Mutating a minibinder against a Chitinimonas chalcone isomerase-like protein

The target was a chalcone isomerase-like protein from Chitinimonas. Its site combined a hydrophobic stretch of strand and loop with a second, more polar loop and a helix bearing several charges.

Target sequence: MDTRLILALLASACMGLAQASWREVLPGAQSVGAGEMRWFGLKLYDAQLFSSAKPLDPRRPYALVLTYARQFQAKRIVAASLEQMEKLGAPKAQFPRWAEYMQRGFVDVQAGERITGVHLPGQGARFYAGERLTAAIDDPEFAQWFFAIWLDAKTSEPGLRRQLLGEAQ

Starting minibinder, 74 residues: MSDDDDDDDEFEDLFSLFPGARFVLDMIDSGSFTEEDLENAVRHAKPGDPEQMALLRLIRRRYRAVQRRRAAAQ

Computed backbone of the complex, before any changes:
């Protein structure tokens, strides 16, 4: 068989696999908890946390699925994420690199569209727009600070954190 | 006529105090923020909280400026 033909067939198969769901990297994932992000009564998104462990074991992989309630530009989602990381004490020297990661991973969203972040502790993060993998980030420090936005004890949204962790509903 | 982009520079500290404010600016700039959304935000704000009231004034001002720009472009 011609080697060029084999590579062409493999490329076609890989293109189909590039639309794989985030669930393929989280076998046995179940809902840990869910909540809403609101601002002055305005729903901005629904959030749902998935993991193979309930209650959450932060040393195991987990996925945070955001379903947006409104249209947002990707650049605004990146800016809001950096602002929250800075408030948590993240090292600002890293922000140009971390912005590049998020600019690669995030897309403009319409109401009802989803962005999913998968945390692979010790390895990094993967981002999905709907079912499509948009970025694989091999930077564990970035991933730790990014998911801290929702899950750190000092989050600016402690009610949402409790709902995502399945606590005291 | 004043450009409402100067308001972002003047109130940057307020944005850092209110999680999600950047998303609301995106809603306003993209046109997905409605008059009903503004009325809802007014109802949920705490009148005795000067930081919330300052942020609400900024959001109203930004929203009205976007509406003026759209009307002028027609």
């Amino acid at each position: 068989m011609d080697t060029r033909l084999i590579l062409a067939l493999l490329a076609s198969a890989c293109m189909g696999l590039a639309q794989a769901s985030w669930r393929e990297v989280l076998p046995g994932a179940q809902s840990v908890g869910a909540g809403e992000m609101r601002w002055f009564g305005l729903k901005l998104y629904d959030a749902q946390l998935f993991s193979s462990a309930k209650p959450l074991d932060p040393r195991r992989p987990y996925a945070l699925v955001l379903t947006y309630a409104r249209q947002f530009q990707a650049k605004r989602i990146v800016a809001a994420s950096l602002e929250q990381m800075e408030k948590l004490g993240a090292p600002k020297a890293q922000f140009p690199r971390w912005a590049e990661y998020m600019q690669r991973g995030f897309v403009d969203v319409q109401a009802g569209e989803r962005i999913t972040g998968v945390h692979l502790p010790g390895q990094g993060a993967r981002f999905y727009a709907g079912e499509r993998l948009t970025a694989a980030i091999d930077d564990p420090e970035f991933a730790q600070w990014f998911f801290a936005i929702w899950l750190d004890a000092k989050t600016s949204e402690p009610g949402l954190r409790r709902q995502l962790l399945g606590e005291a509903q | 006529m004043s450009d409402d982009d100067d308001d972002d520079d003047e109130f940057e500290d307020l944005f850092s105090l209110f999680p999600g404010a950047r998303f609301v600016l995106d809603m306003i700039d993209s046109g997905s923020f409605t008059e009903e959304d503004l009325e809802n935000a007014v109802r949920h704000a705490k009148p005795g909280d000067p930081e919330q009231m300052a942020l609400l004034r900024l959001i109203r001002r930004r929203y009205r400026a976007v509406q003026r720009r759209r009307a002028a472009a027609q």

On the target, the hydrophobic stretch ran from Trp39 to Leu44, the polar loop from Arg70 to Gln73, and the helical face from Arg76 to Lys87. All structures and binding effects here were computed, not measured. Each mutant was made from, and compared with, the best design so far, called the reference.

1. Leucine went in place of binder Asp37, which had rested against target Leu42 and formed a salt bridge with Arg70. The call: predicted binding was down. No reliable bound structure emerged, but losing the charged partner of Arg70 was a plausible cause.

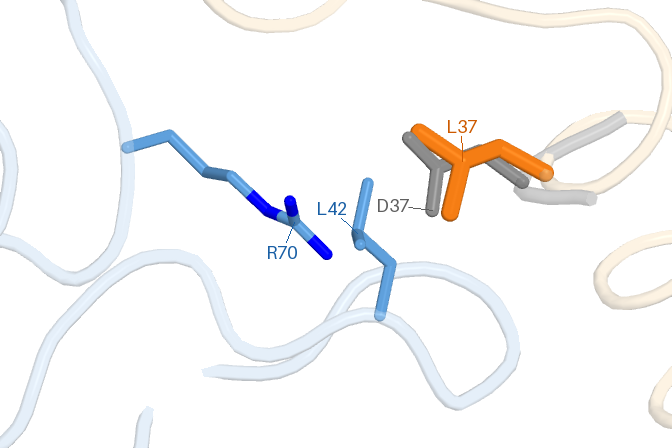
Leucine (orange) in place of Asp37 (gray), with target Leu42 and Arg70 (blue). These views use one predicted model apiece and draw its polar contacts as dashes; the text goes by what most predictions agree on, which may be fewer bonds.

2. Binder Arg22 touched target Ala80 and paired with Glu83, while lying near the positive Arg76. Valine in place of Arg22: a better predicted binder, and the new reference. Valine kept the Ala80 contact, binder Phe18 reached target Phe40, and binder Asp26 gained a hydrogen bond to target Gln73. Relief of charge repulsion probably outweighed the lost salt bridge.

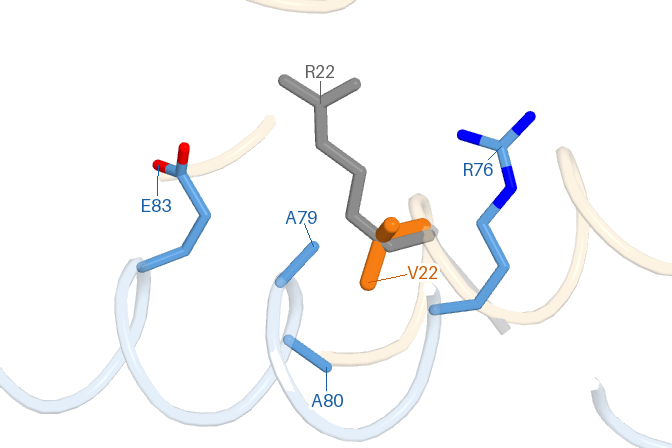
Valine in place of Arg22, with target Arg76, Ala80 and Glu83.

3. This mutant had asparagine in place of Phe15, tyrosine in place of Pro19 and phenylalanine in place of Val24. On the target, the old residues had touched Glu83, the Ser156/Glu157 pair and Trp39, respectively. Introducing all three gave a decline in predicted binding. Asparagine only grazed Glu83, tyrosine moved to target Ala80 and Gln84, and phenylalanine added Phe40 and Leu42. Binder Phe23 lost target Leu44, suggesting disturbed packing, though no single mutation could be blamed.

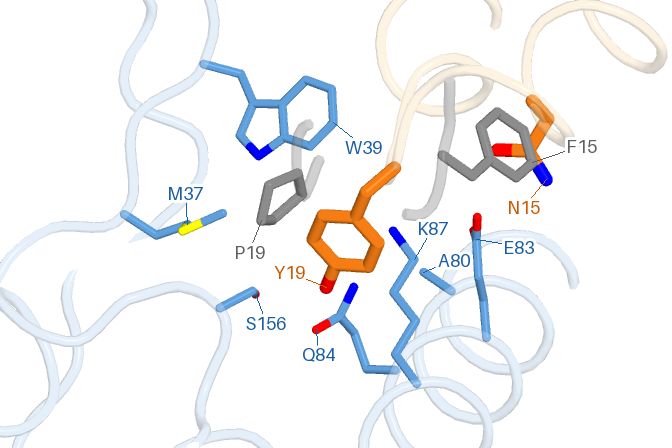
Tyrosine in place of Pro19 and asparagine in place of Phe15, with target Ala80, Glu83, Gln84 and Ser156.

4. Asparagine went in place of Asp26, which had lain against target Phe72, hydrogen-bonded to Gln73 and formed a salt bridge with Arg76. Per the model, this probably impaired recognition of the target. The amide kept the packing and the bond to the Gln73 backbone, but lost the salt bridge and a second Gln73 bond, which likely explained the cost.

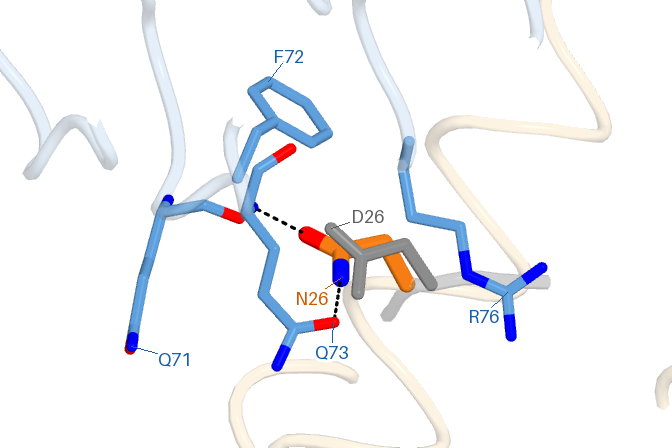
Asparagine in place of Asp26, with target Phe72, Gln73 and Arg76.

5. Consider asparagine in place of Asp26 again, now with leucine in place of both Met27 and Gln52. The methionine had touched target Leu42, Arg70 and Phe72, and the glutamine target Phe40. The set helped predicted binding and became the reference. Binder Asn26 again lacked the salt bridge, Leu27 kept target Arg70 and Phe72, and Leu52 stayed on target Phe40. Since asparagine alone had hurt, one or both leucines presumably compensated by fitting those aromatic rings better.

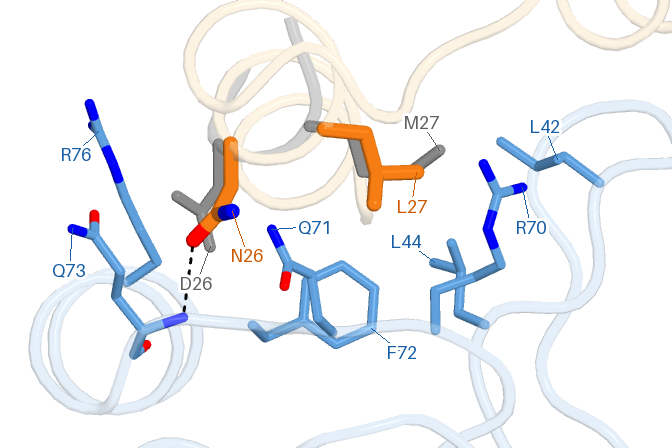
Asparagine in place of Asp26 and leucine in place of Met27, with target Leu42, Arg70, Phe72 and Arg76.

6. Isoleucine went in place of Ala45, a binder loop residue with no consistent target contact. The prediction here: binding was down. Isoleucine reached target Phe40, but binder Leu56 lost target Trp39, so the added bulk may have shifted nearby packing.

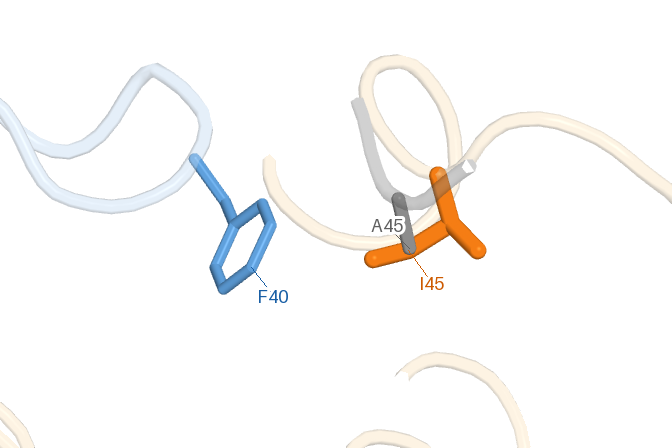
Isoleucine in place of Ala45, with target Phe40.

7. Asp6, in the binder's first helix, made no lasting contact with the target. Glutamate in place of Asp6: essentially no change in predicted binding. Glutamate found no partner either, as suited a conservative swap away from the interface, and it was not kept.

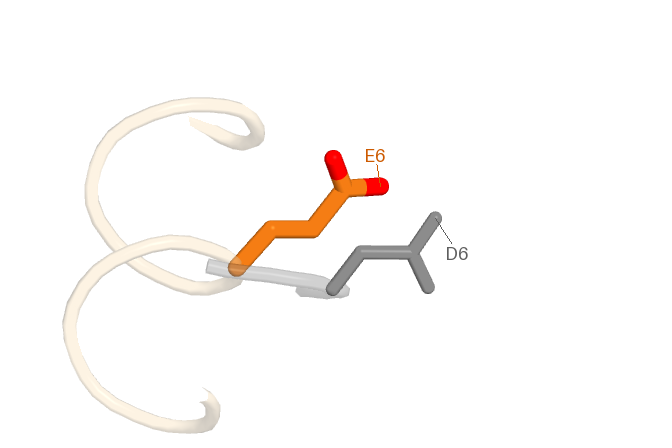
Glutamate in place of Asp6, with the old binder overlaid on the new pose and no target residue near enough to draw.

8. Next came methionine in place of Asn26, leucine in place of Phe33 and isoleucine in place of Leu52. The asparagine had bonded to the target's Gln73 backbone, the phenylalanine had brushed Leu42 and Arg70, and the leucine had touched Phe40. Together the mutations brought a steep decline in predicted binding. Isoleucine kept Phe40 and the new leucine brushed only Leu42, while methionine lost the backbone bond and binder Phe23 lost target Ile77. The missing bond was a reasonable suspect, but was not tested alone.

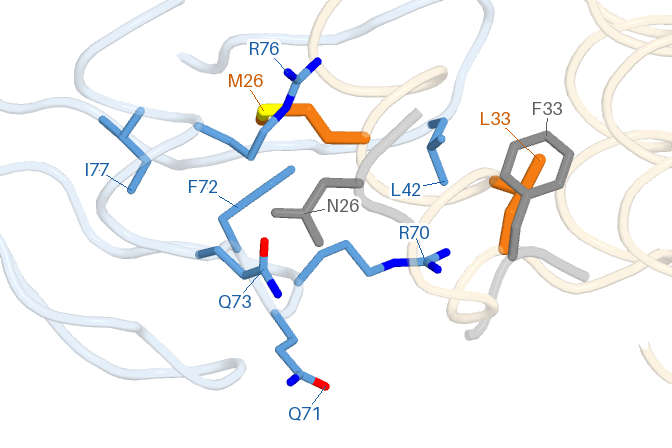
Methionine in place of Asn26 and leucine in place of Phe33, with target Leu42, Arg70, Gln73 and Ile77.

9. Methionine went back in place of Leu27, which had sat against target Arg70 and Phe72. According to the model, this probably impaired recognition severely. Methionine kept both contacts and added target Leu42, so contacts alone did not explain the drop. Perhaps the less flexible leucine paid a smaller cost to settle into position. The reversion did single out Leu27 as important to the reference.

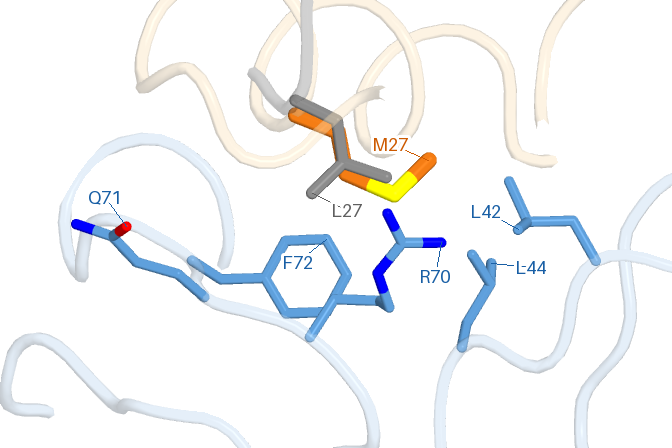
Methionine in place of Leu27, with target Leu42, Arg70 and Phe72.

10. Take alanine in place of Ser16, arginine in place of Leu27 and threonine in place of Leu52. The serine had made backbone hydrogen bonds with target Glu83 and Lys87, and the leucines had covered target Arg70, Phe72 and Phe40 between them. The combination badly hurt predicted binding. The binder could not be placed with confidence, so repulsion between the new arginine and target Arg70 remained only one possible cause.

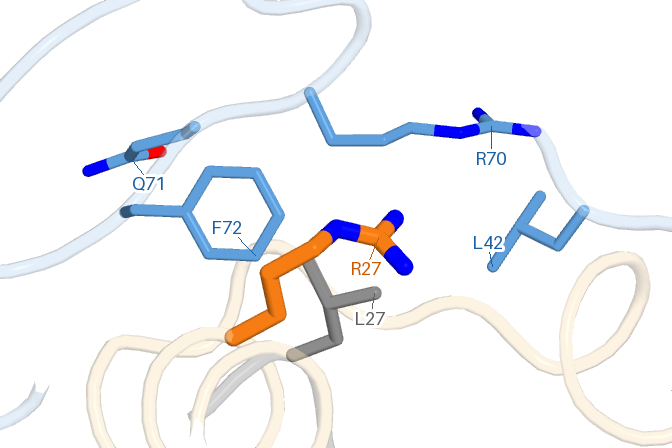
Arginine in place of Leu27, with target Leu42, Arg70 and Phe72.

11. This mutant carried glutamate in place of Ser16, asparagine in place of Leu55 and methionine in place of Ile59. The serine had bonded to target Glu83 and Lys87, while the other two had leaned on target Trp39. The computed verdict: binding was down. Methionine held on to Trp39, but glutamate and asparagine had no stable contacts. An acid near Glu83 or reduced hydrophobic cover for Trp39 could have been responsible.

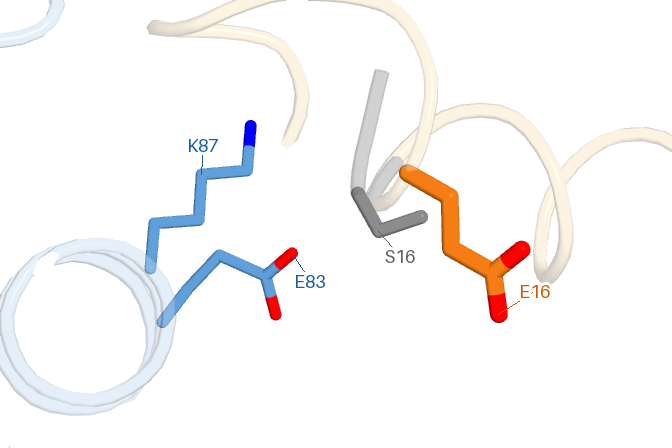
Glutamate in place of Ser16, with target Glu83 and Lys87.

12. Binder Ser32 made a backbone hydrogen bond with target Arg70, while binder Ala41 and Leu52 touched target Trp39 and Phe40, respectively. Tyrosine in place of all three: a far worse predicted binder. There was no trustworthy complex to inspect. The large rings may have crowded the interface, but their effects could not be separated.

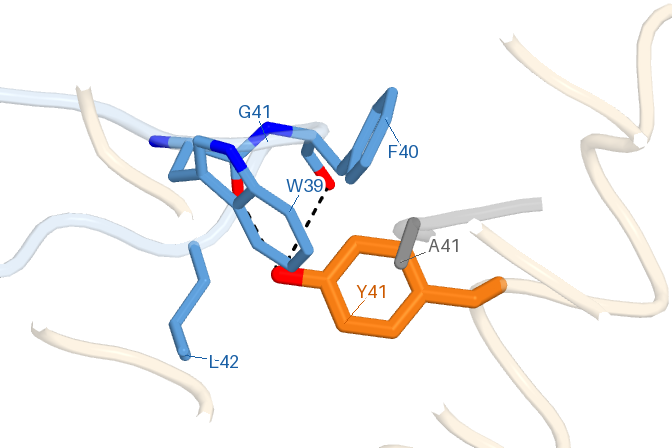
Tyrosine in place of Ala41, with target Trp39, Phe40, Gly41 and Leu42.

13. Threonine went in place of Asn40, in the binder's third helix, which had only skimmed target Phe40. What came out was an improvement in predicted binding, and a new reference. Threonine settled against target Gly41 and Leu42, although binder Leu56 lost target Trp39. Its methyl group plausibly suited this nonpolar patch better than an amide did.

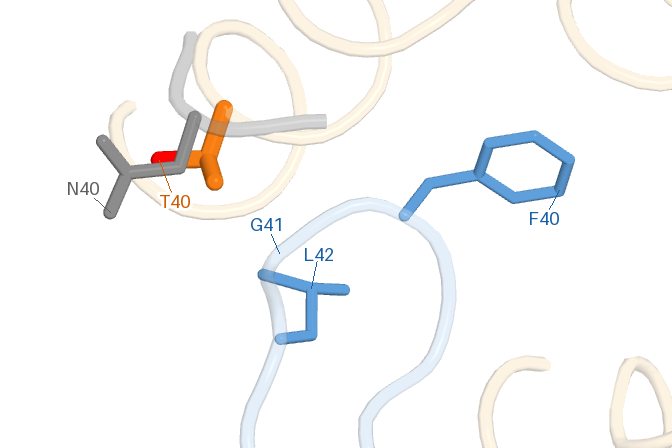
Threonine in place of Asn40, with target Phe40, Gly41 and Leu42.

14. Lysine went in place of Pro19, a binder loop residue that had touched target Ser156 and made a backbone hydrogen bond with Trp39. Per the model, recognition probably suffered. Lysine kept both and added target Gln84 and Glu157, so the contacts offered no explanation. Proline's rigidity may have been holding the loop in shape.

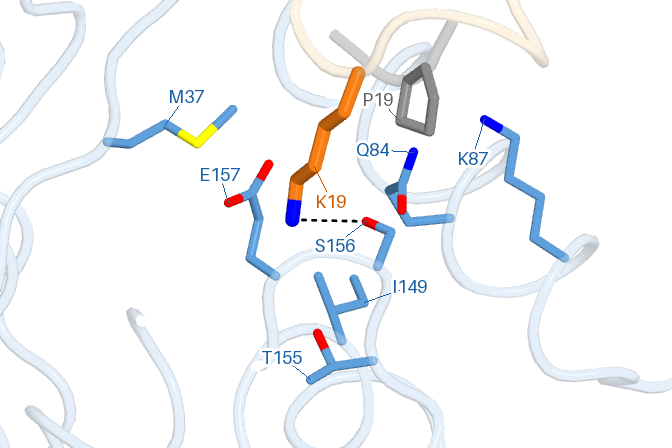
Lysine in place of Pro19, with target Gln84, Lys87, Ser156 and Glu157.

15. Now for valine in place of Ala41, which in this reference made only glancing contact with target Trp39 and Phe40. It helped predicted binding and was kept. Valine nestled against target Trp39 and Leu42, while binder Thr40 gave up Leu42. A modest increase in hydrophobic bulk probably filled space that alanine had left open.

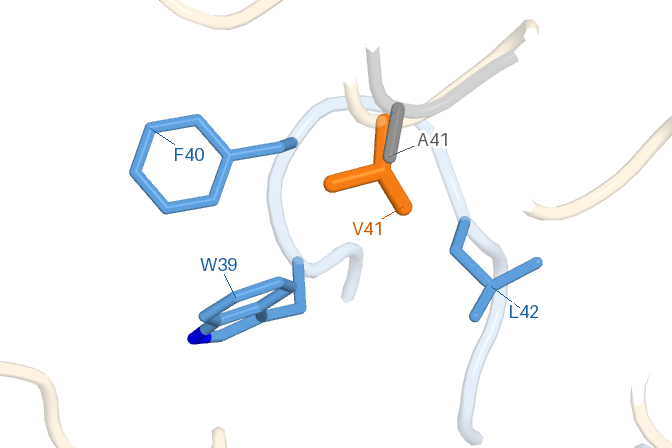
Valine in place of Ala41, with target Trp39, Phe40 and Leu42.

That last mutant was the best overall, predicted to bind far better than the start, with a confidently modelled interface. It carried forward Val22, Asn26, Leu27, Thr40, Val41 and Leu52.

Final sequence: MSDDDDDDDEFEDLFSLFPGAVFVLNLIDSGSFTEEDLETVVRHAKPGDPELMALLRLIRRRYRAVQRRRAAAQ

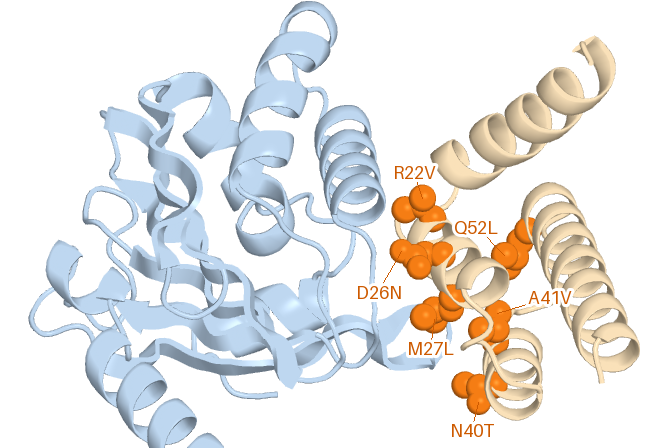
The final complex, with the target pale blue, the binder pale orange and side chains that differ from the start as orange spheres.

The predictions favored aliphatic side chains around the target's exposed aromatics. Binder Val24, Val41, Leu55 and Ile59 gathered around target Trp39, and binder Leu52 lay on target Phe40, with the small binder Thr40 against target Gly41. Binder Phe23 spanned target Leu44, Phe72, Ile77 and Ala80, and nearby at position 27 leucine was strongly preferred to methionine.

On the polar side, they favored an acid at binder position 37 facing target Arg70, a small neutral residue at 22, and a side chain at 26 able to hydrogen-bond to the target's Gln73 backbone. Aspartate beat asparagine there in the only direct comparison, even though asparagine was carried forward. They argued against positive charge near target Arg76, replacing binder Pro19, adding bulk at binder position 45, and bringing several large aromatics into the interface at once.